The target is the Sporulation initiation factor Spo0A C-terminal domain-containing protein from Lachnospiraceae: MTLEEVLMEVHYLKSYKGYPCLVSCVKRVVEDETRLCEIRKRVYLPVAEEQGIKLQNLEKNLRTVRDVFQMRGGIKMLEKHLGGKHEFFIYPRELIEALADCITNE

The starting binder is a nanobody: QVQLQESGGGLVQAGGSLRLSCAASGRIFADTDDGWFRQAPGKEREFVAAVLGNGISLYNADSVKGRFTISRDNAKNTVSLQMNSLKPEDTAVYYCAAVTNRSRIGDPTIYWGQGTQVTVSS

Predicted complex (target, then binder):
């Protein structure tokens, strides 16, 4: 399942400012999972620079994505496609990790 | 503009029930999804339950599944959370939330209520 398909199922549109933020974060984690250990330095800062926004704004966009994803049934959708139980997300990093796993699991 | 106001919080003994209500004032956007979050002292805010704009699709956090029921009354412009079999761990400030821009261009806007305290004594 592609990241685009996952985001479409929760009606998270490509036109949202958080969409490119989330996609770029997930891609960097897919490239190297160890980046989760220092996510602000190895993922958020590079993505904020890429998107031309401040780190604070990137983190705010990611928190909004987390909340919208959960309100629109994203956790149940992940359980359906990946199997197992998924906890709701406290931190955006957890959403990013789950989406990276979703994409790497065919 | 949408303004959200929670009510129905309070003190209750473990095993008891409470019903929270969230009244929306101002103009409702045509495509909102509504929900409840909570924040216990010293913890991050966490998702509790949501009902989508169709009024049928419901989602609950596993920790409240079978005990809490979210409902929406479009005629009264209210969202409610029926909380049964309450536990001390449910003690938190409960926030109503509404999300706009489900099918719109631009960023989704989340409107938050002021919060209502729920305290469950053992």
């Amino acid at each position: 399942m592609t990241l685009e398909e996952v985001l479409m199922e929760v009606h998270y549109l490509k036109s949202y400012k958080g969409y490119p933020c989330l996609v770029s974060c997930v891609k960097r984690v897919v490239e190297d999972e160890t980046r989760l250990c220092e996510i602000r330095k190895r993922v958020y800062l590079p993505v904020a620079e890429e998107q031309g926004i401040k780190l604070q704004n990137l983190e705010k966009n990611l928190r909004t994505v987390r909340d919208v994803f959960q309100m629109r049934g994203g956790i149940k959708m992940l359980e359906k496609h990946l199997g197992g139980k998924h906890e709701f997300f406290i931190y955006p990093r957890e959403l990013i990790e789950a989406l990276a796993d979703c994409i790497t699991n065919e | 503009q949408v303004q959200l106001q929670e009510s129905g919080g309070g003190l209750v003994q473990a095993g008891g029930s409470l019903r929270l209500s969230c009244a929306a004032s101002g103009r409702i956007f045509a495509d909102t999804d509504d929900g409840w979050f909570r924040q216990a002292p010293g913890k991050e805010r966490e998702f509790v339950a949501a009902v989508l704009g169709n009024g049928i699709s419901l989602y609950n956090a596993d920790s409240v599944k079978g005990r809490f029921t979210i409902s929406r009354d479009n005629a009264k412009n209210t969202v409610s959370l029926q909380m049964n079999s309450l536990k001390p761990e449910d003690t938190a400030v409960y926030y109503c939330a509404a999300v706009t821009n489900r099918s719109r261009i631009g960023d989704p806007t989340i409107y938050w209520g002021q919060g209502t305290q729920v305290t469950v004594s053992s």

The site on the target combines a helical stretch, including T64, D67, V68, M71 and R72, with a loop carrying S15, Y16 and K17 and an outlying patch at F88, I90 and Y91. The binder's framework residues F37 and F47 rest on target M71, its CDR1 residue D33 forms a salt bridge with target R72, and its CDR3 spans the helix and loop. Numbering is sequential along each chain, without an antibody scheme.

Every binding outcome here comes from a computed assessment of a modelled structure; neither is measured. Each mutant is built on and compared with the reference, the best design so far.

## Mutant 1: D107S and P108V

Introducing D107S and P108V into CDR3 is predicted to raise binding. D107 packs on target K17 and hydrogen-bonds to its backbone, whereas serine only grazes Y16 and K17. Valine at 108 keeps proline's contact with target Y16 but not that with V68. These thinner contacts do not explain the gain. Both swaps enter the reference.

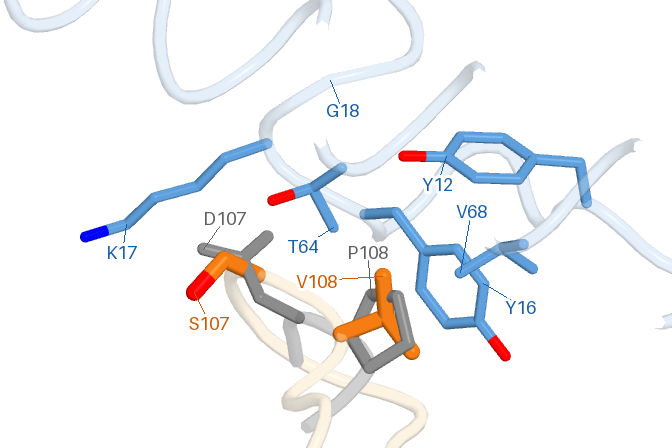
P108V and D107S near target Y16, K17 and V68, with old side chains gray, new ones orange and target residues blue. The close-ups each come from a single predicted structure, whose polar contacts are dashed; the discussion ignores those that don't recur across predictions.

## Mutant 2: S57T and S107D

If we introduce S57T and S107D, the model shows tighter binding. CDR2 position 57 makes no steady contact with either side chain. The restored aspartate packs on target Y16 and K17 and recovers the bond to the K17 backbone. Binder R102 also gains a backbone hydrogen bond to target H11, and binder W112 settles on target D67. Aspartate is the likelier contributor, though neither swap is isolated. Both are carried forward.

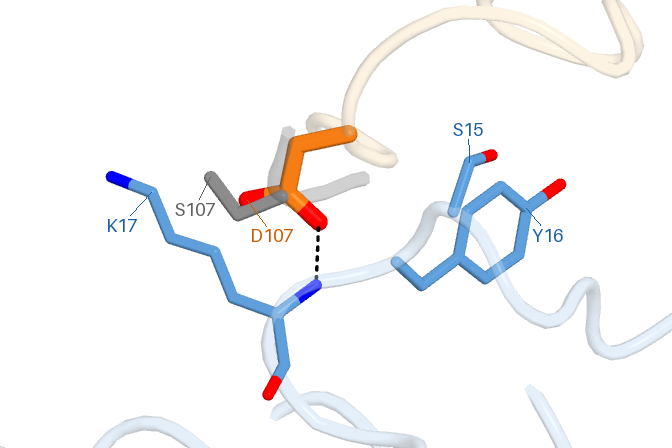
S107D beside target S15, Y16 and K17.

## Mutant 3: S103G

With S103G on the binder, predicted binding is about level with the reference. This CDR3 serine only brushes target L13, S15 and Y16, and glycine makes no steady contact, so the side chain seems to contribute little. The reference stands.

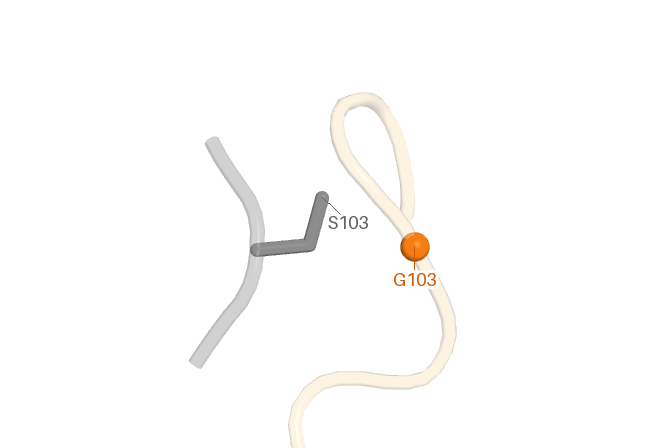
S103G, with the old binder laid onto the new pose and no target residue close enough to draw.

## Mutant 4: A97F and I110R

Next to the reference, the variant with A97F and I110R is predicted to bind far worse. In CDR3, A97 lies at the edge of target M71, while I110 packs on target T64 and V68. The mutant cannot be placed reliably on the target. Crowding by the ring or a charge in a packing position could each be responsible. Neither swap is kept.

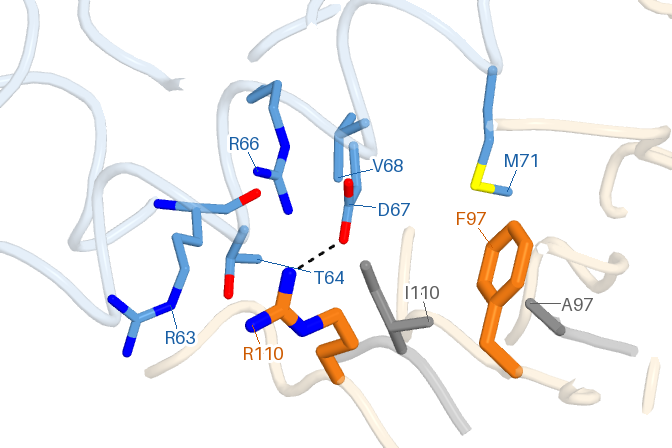
I110R and A97F near target T64, D67, V68 and M71.

## Mutant 5: V99Y and N101Y

The computed effect of V99Y with N101Y is strongly unfavorable for binding. In the reference CDR3, V99 packs on target V68 and M71, and N101 makes a backbone hydrogen bond to target Y16. With both tyrosines, no dependable complex emerges. The rings may need more room than the site offers, and the pair is discarded.

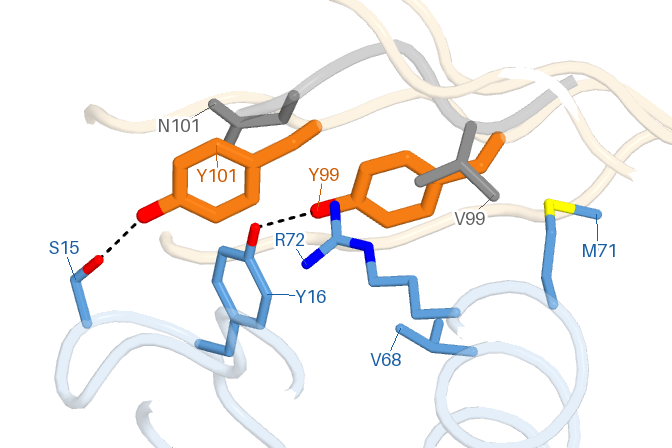
V99Y and N101Y near target Y16, V68, M71 and R72.

## Mutant 6: V108Y

The V108Y variant is predicted to bind much less tightly than the reference. Tyrosine keeps valine's contacts with target Y16 and V68, reaches Y12 and R72, and hydrogen-bonds to R72. Elsewhere, binder Y59 leaves target K76, binder R102 loses its bond to target H11, and binder R45 pairs with target D67 but approaches the like-charged R66. The larger ring may win its local contacts by shifting the whole binder. Valine stays.

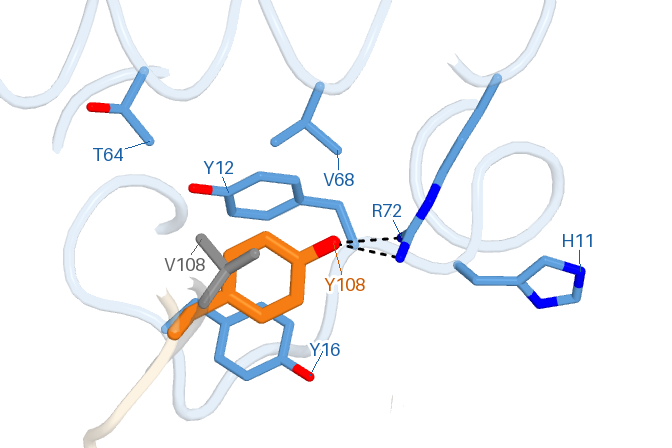
V108Y among target Y12, Y16, V68 and R72.

## Mutant 7: A50H and R102Y

Introducing A50H and R102Y is predicted to lower binding sharply. In CDR2, histidine keeps alanine's packing on target M71 and adds hydrogen bonds to the Q70 and M71 backbone. In CDR3, tyrosine loses arginine's packing and backbone bond with target H11 and finds no steady partner. Binder Y59 also leaves target R72 and G73. The new bonds apparently do not pay for the disruption, and both swaps are dropped.

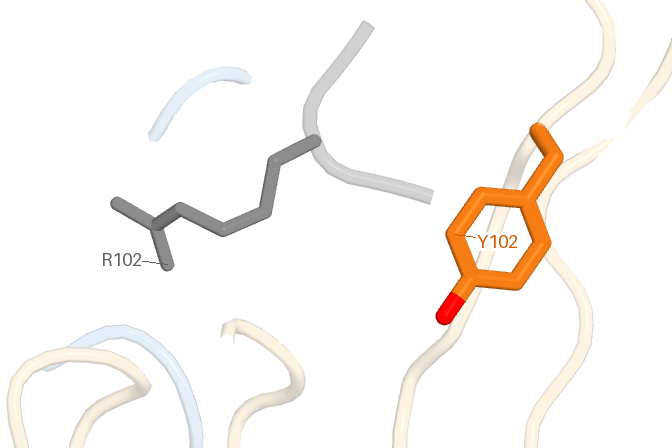
R102Y, with the old binder laid onto the new pose and no target residue near enough to show.

## Mutant 8: I110R

If we introduce I110R alone, we see far looser predicted binding. The model finds no trustworthy pose, so this swap is sufficient for a loss like that of mutant 4, leaving A97F unjudged. Isoleucine offers a branched, nonpolar surface to target T64 and V68, and a long, charged arginine is probably a poor substitute there. I110 is retained.

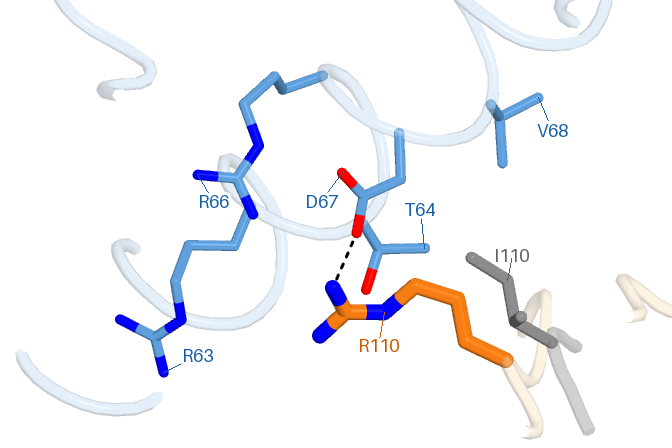
I110R near target R63, T64, R66, D67 and V68.

## Mutant 9: R102S and V108P

With R102S and V108P on the binder, computed binding is essentially flat. Serine gives up target H11 and only skims L13, S15 and Y16, while proline loses valine's packing on Y16 and V68. Possible compensation comes from removing a positive charge near target R72, and from new salt bridges joining binder E44 and R45 to target R66 and D67, respectively. R102 appears dispensable in this combination. The reference is unchanged.

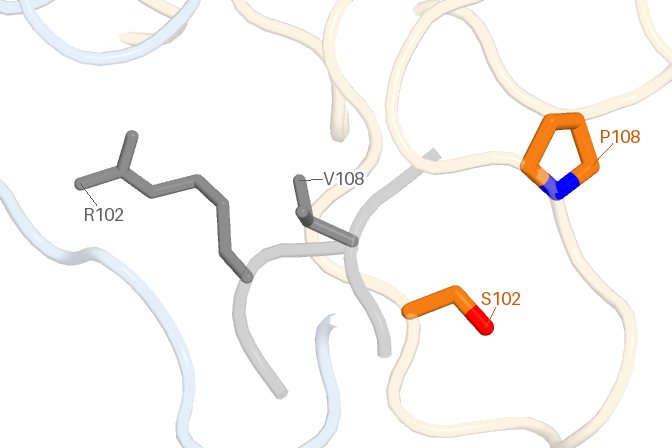
R102S and V108P, with the old binder laid onto the new pose and no target residue within drawing range.

## Mutant 10: L52S

Next to the reference, the L52S variant is expected to bind about equally well. The CDR2 leucine packs on target R72, and the shorter serine makes no steady contact. Binder Y59 also loses target K76, and binder R102 its bond to target H11, suggesting that these contacts can lapse at little cost. Leucine remains.

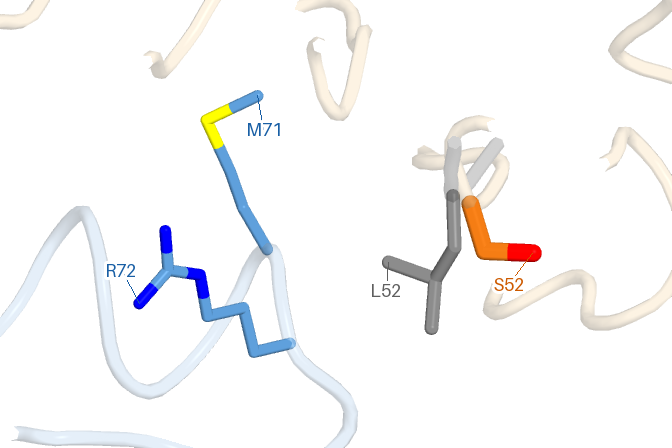
L52S near target M71 and R72.

## Mutant 11: I105N and D107N

The predicted effect of I105N with D107N is markedly unfavorable. CDR3 position 105 only grazes target S15 with either residue. N107 still packs on target K17 but loses Y16 and the K17 backbone bond, and the backbone bonds from binder N101 and R102 also go. CDR3 seems to loosen from the target loop. Since serine at 107 is tolerated in mutant 1, loss of the charge is an incomplete explanation. Neither swap is adopted.

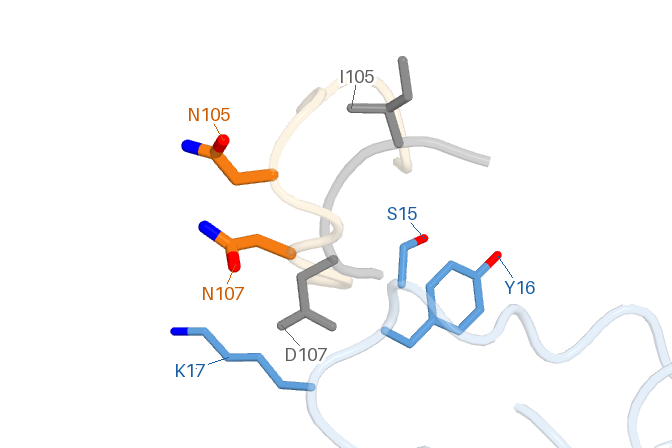
D107N and I105N beside target S15, Y16 and K17.

## Mutant 12: V99Q and G106S

The variant carrying V99Q and G106S is modelled as binding less tightly than the reference. Glutamine keeps target M71 but trades V68 for R72, putting a polar group where valine supplies nonpolar packing. In the same loop, serine loses glycine's backbone hydrogen bond to target S15, and binder N101 and R102 lose their backbone bonds too. The cost cannot be divided between the swaps, and both are set aside.

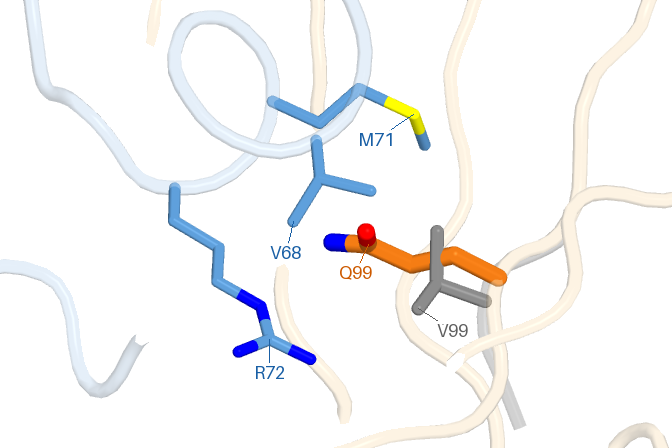
V99Q near target V68, M71 and R72.

## Mutant 13: D33N and N101K

Introducing D33N and N101K is predicted to leave binding roughly intact. Asparagine exchanges the salt bridge with target R72 for a hydrogen bond to the M71 backbone. Lysine loses the backbone bond to target Y16 and just reaches H11 and R72. Binder F47 and A50 leave target M71, while binder L58 and N60 find target K76 and F88, and binder E44 pairs with target R66. The trades seem to balance, and the reference holds.

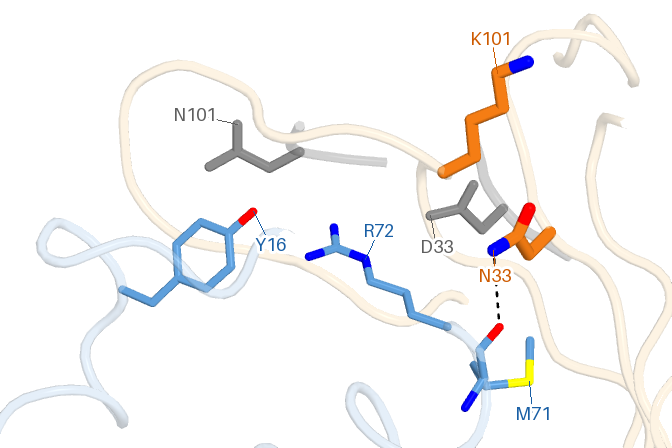
D33N and N101K near target Y16, M71 and R72.

## Mutant 14: G106Q

If we introduce G106Q, computed binding stays about steady. Glutamine loses the backbone bond to target S15 and only brushes S15 and Y16, while binder V108 gains packing on target Y12. Neither glycine nor its bond looks essential, which casts suspicion on V99Q in mutant 12, although serine at 106 may behave differently. The swap is not carried forward.

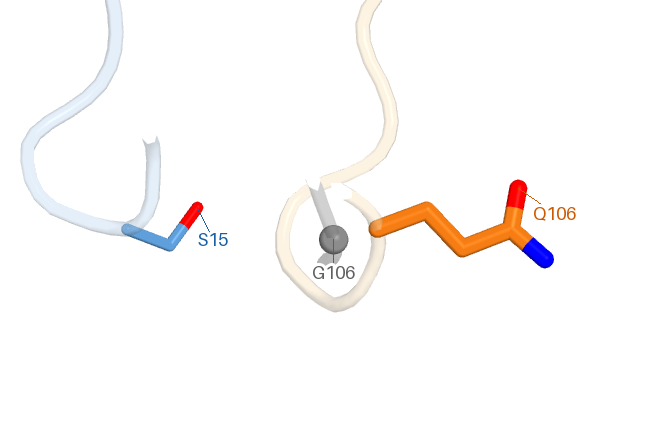
G106Q beside target S15.

## Mutant 15: G35L

With G35L on the binder, predicted binding falls steeply. This CDR1 glycine makes only glancing contact with target M71, yet leucine leaves the model without a convincing complex. The absence of a side chain may be what makes room for the methionine, or leucine may crowd the binder's own neighboring residues. Glycine stays.

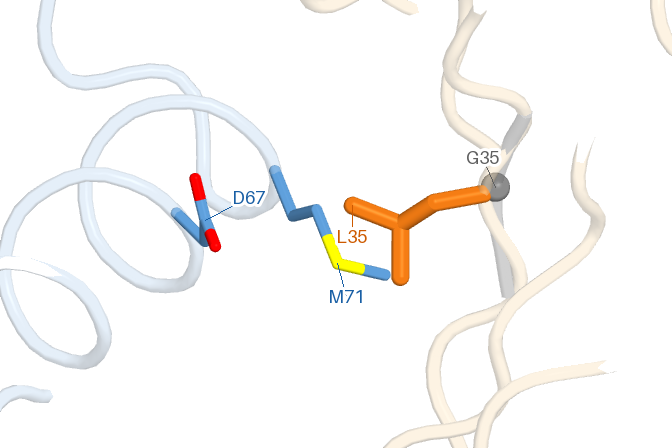
G35L near target D67 and M71, with the variant laid onto the earlier design's pose.

## Mutant 16: Y59E and D107F

Next to the reference, the variant with Y59E and D107F is predicted to bind much worse. The CDR2 tyrosine packs on target R72, G73 and K76. Glutamate forms no salt bridge with these basic residues and merely skims target F88. Phenylalanine at 107 loses target Y16 and K17, including the backbone bond, and only grazes S15. Two patches are stripped at once, so neither swap can be singled out, and neither is kept.

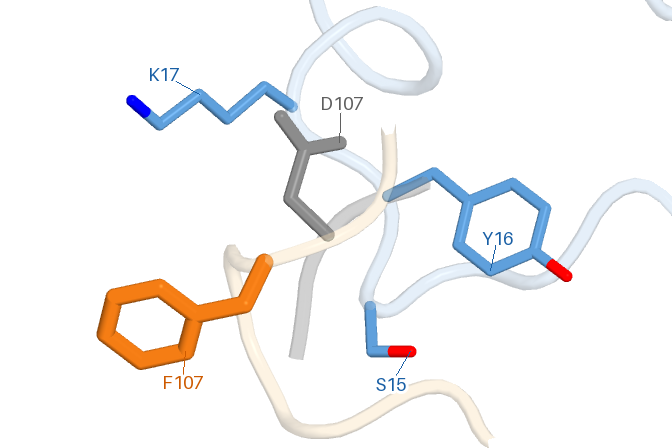
D107F near target S15, Y16 and K17.

## Mutant 17: V99Q and V108M

The computed effect of V99Q with V108M is strongly unfavorable. Both keep their target partners: V68 and M71 for position 99, Y16 and V68 for 108. Binder D107 even gains a salt bridge to target K17, although binder N101 and R102 lose their backbone bonds and binder L52 leaves target R72. The contacts explain little of so large a loss; longer, flexible side chains may seat CDR3 less well than compact valines. Both valines remain.

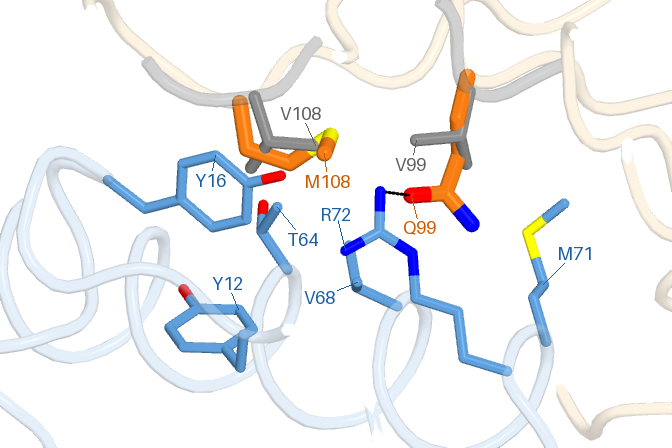
V108M and V99Q among target Y16, V68, M71 and R72.

## Mutant 18: L58Y

The L58Y variant is predicted to bind more tightly than the reference. The CDR2 leucine has no steady contact, whereas tyrosine packs on target R72, G73 and K76, taking over that patch from binder Y59. Binder N60 also gains target F88. A flat ring suits the exposed backbone of glycine and the long stems of arginine and lysine, and presenting it from position 58 may improve the fit. The swap is kept.

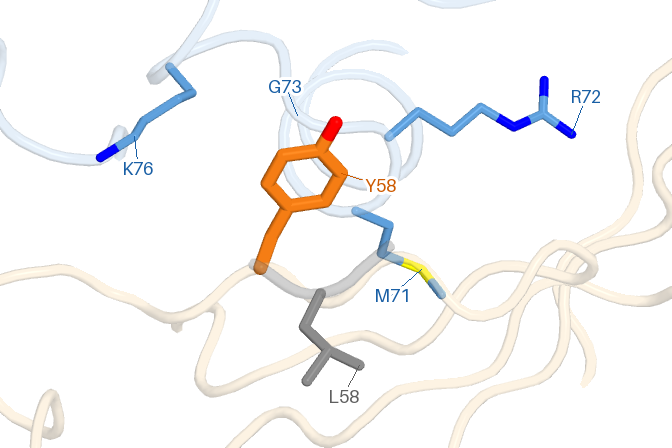
L58Y against target R72, G73 and K76.

## What the target wants

The best design overall is mutant 18, which carries S57T, L58Y and P108V, with the original D107 restored. It has a confidently modelled interface and is predicted to bind far better than the start.

Its sequence is: QVQLQESGGGLVQAGGSLRLSCAASGRIFADTDDGWFRQAPGKEREFVAAVLGNGITYYNADSVKGRFTISRDNAKNTVSLQMNSLKPEDTAVYYCAAVTNRSRIGDVTIYWGQGTQVTVSS

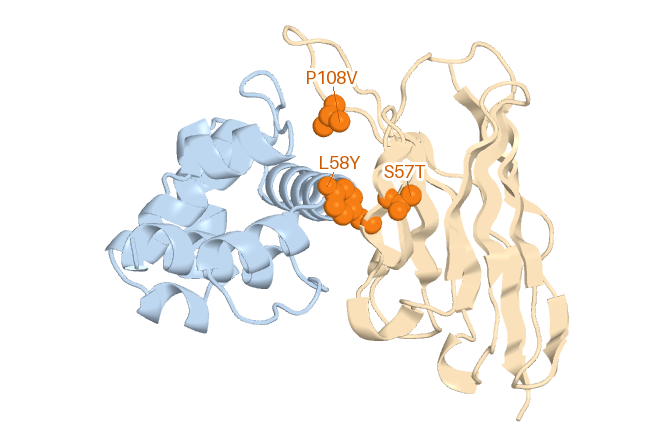
The whole final complex, with the target pale blue, the binder pale orange and side chains that differ from the start as orange spheres.

The predictions favor a close, largely nonpolar fit around the target helix. Binder F37, F47, A50 and V99 pack on target M71, with glycine at 35 apparently leaving room. Compact, branched residues suit binder positions 108 and 110, which cover target Y16, V68 and T64. Target R72, G73 and K76 are best served by an aromatic ring, here binder Y58.

At the target loop, the predictions lean toward aspartate at binder position 107, bonded to the K17 backbone, though it is never tested alone. Binder positions 52, 103 and 106 each tolerate a swap. The salt bridge from binder D33 to target R72 persists in the final design but seems exchangeable for other contacts.

The clearest swaps to avoid are G35L, V108Y and I110R, each of which causes a large predicted loss by itself. Glutamine or tyrosine at 99 and histidine at 50 are suspect, but appear only in pairs. Near target V68 and M71, the predictions favor side chains that fit the available space, even over larger ones that add hydrogen bonds.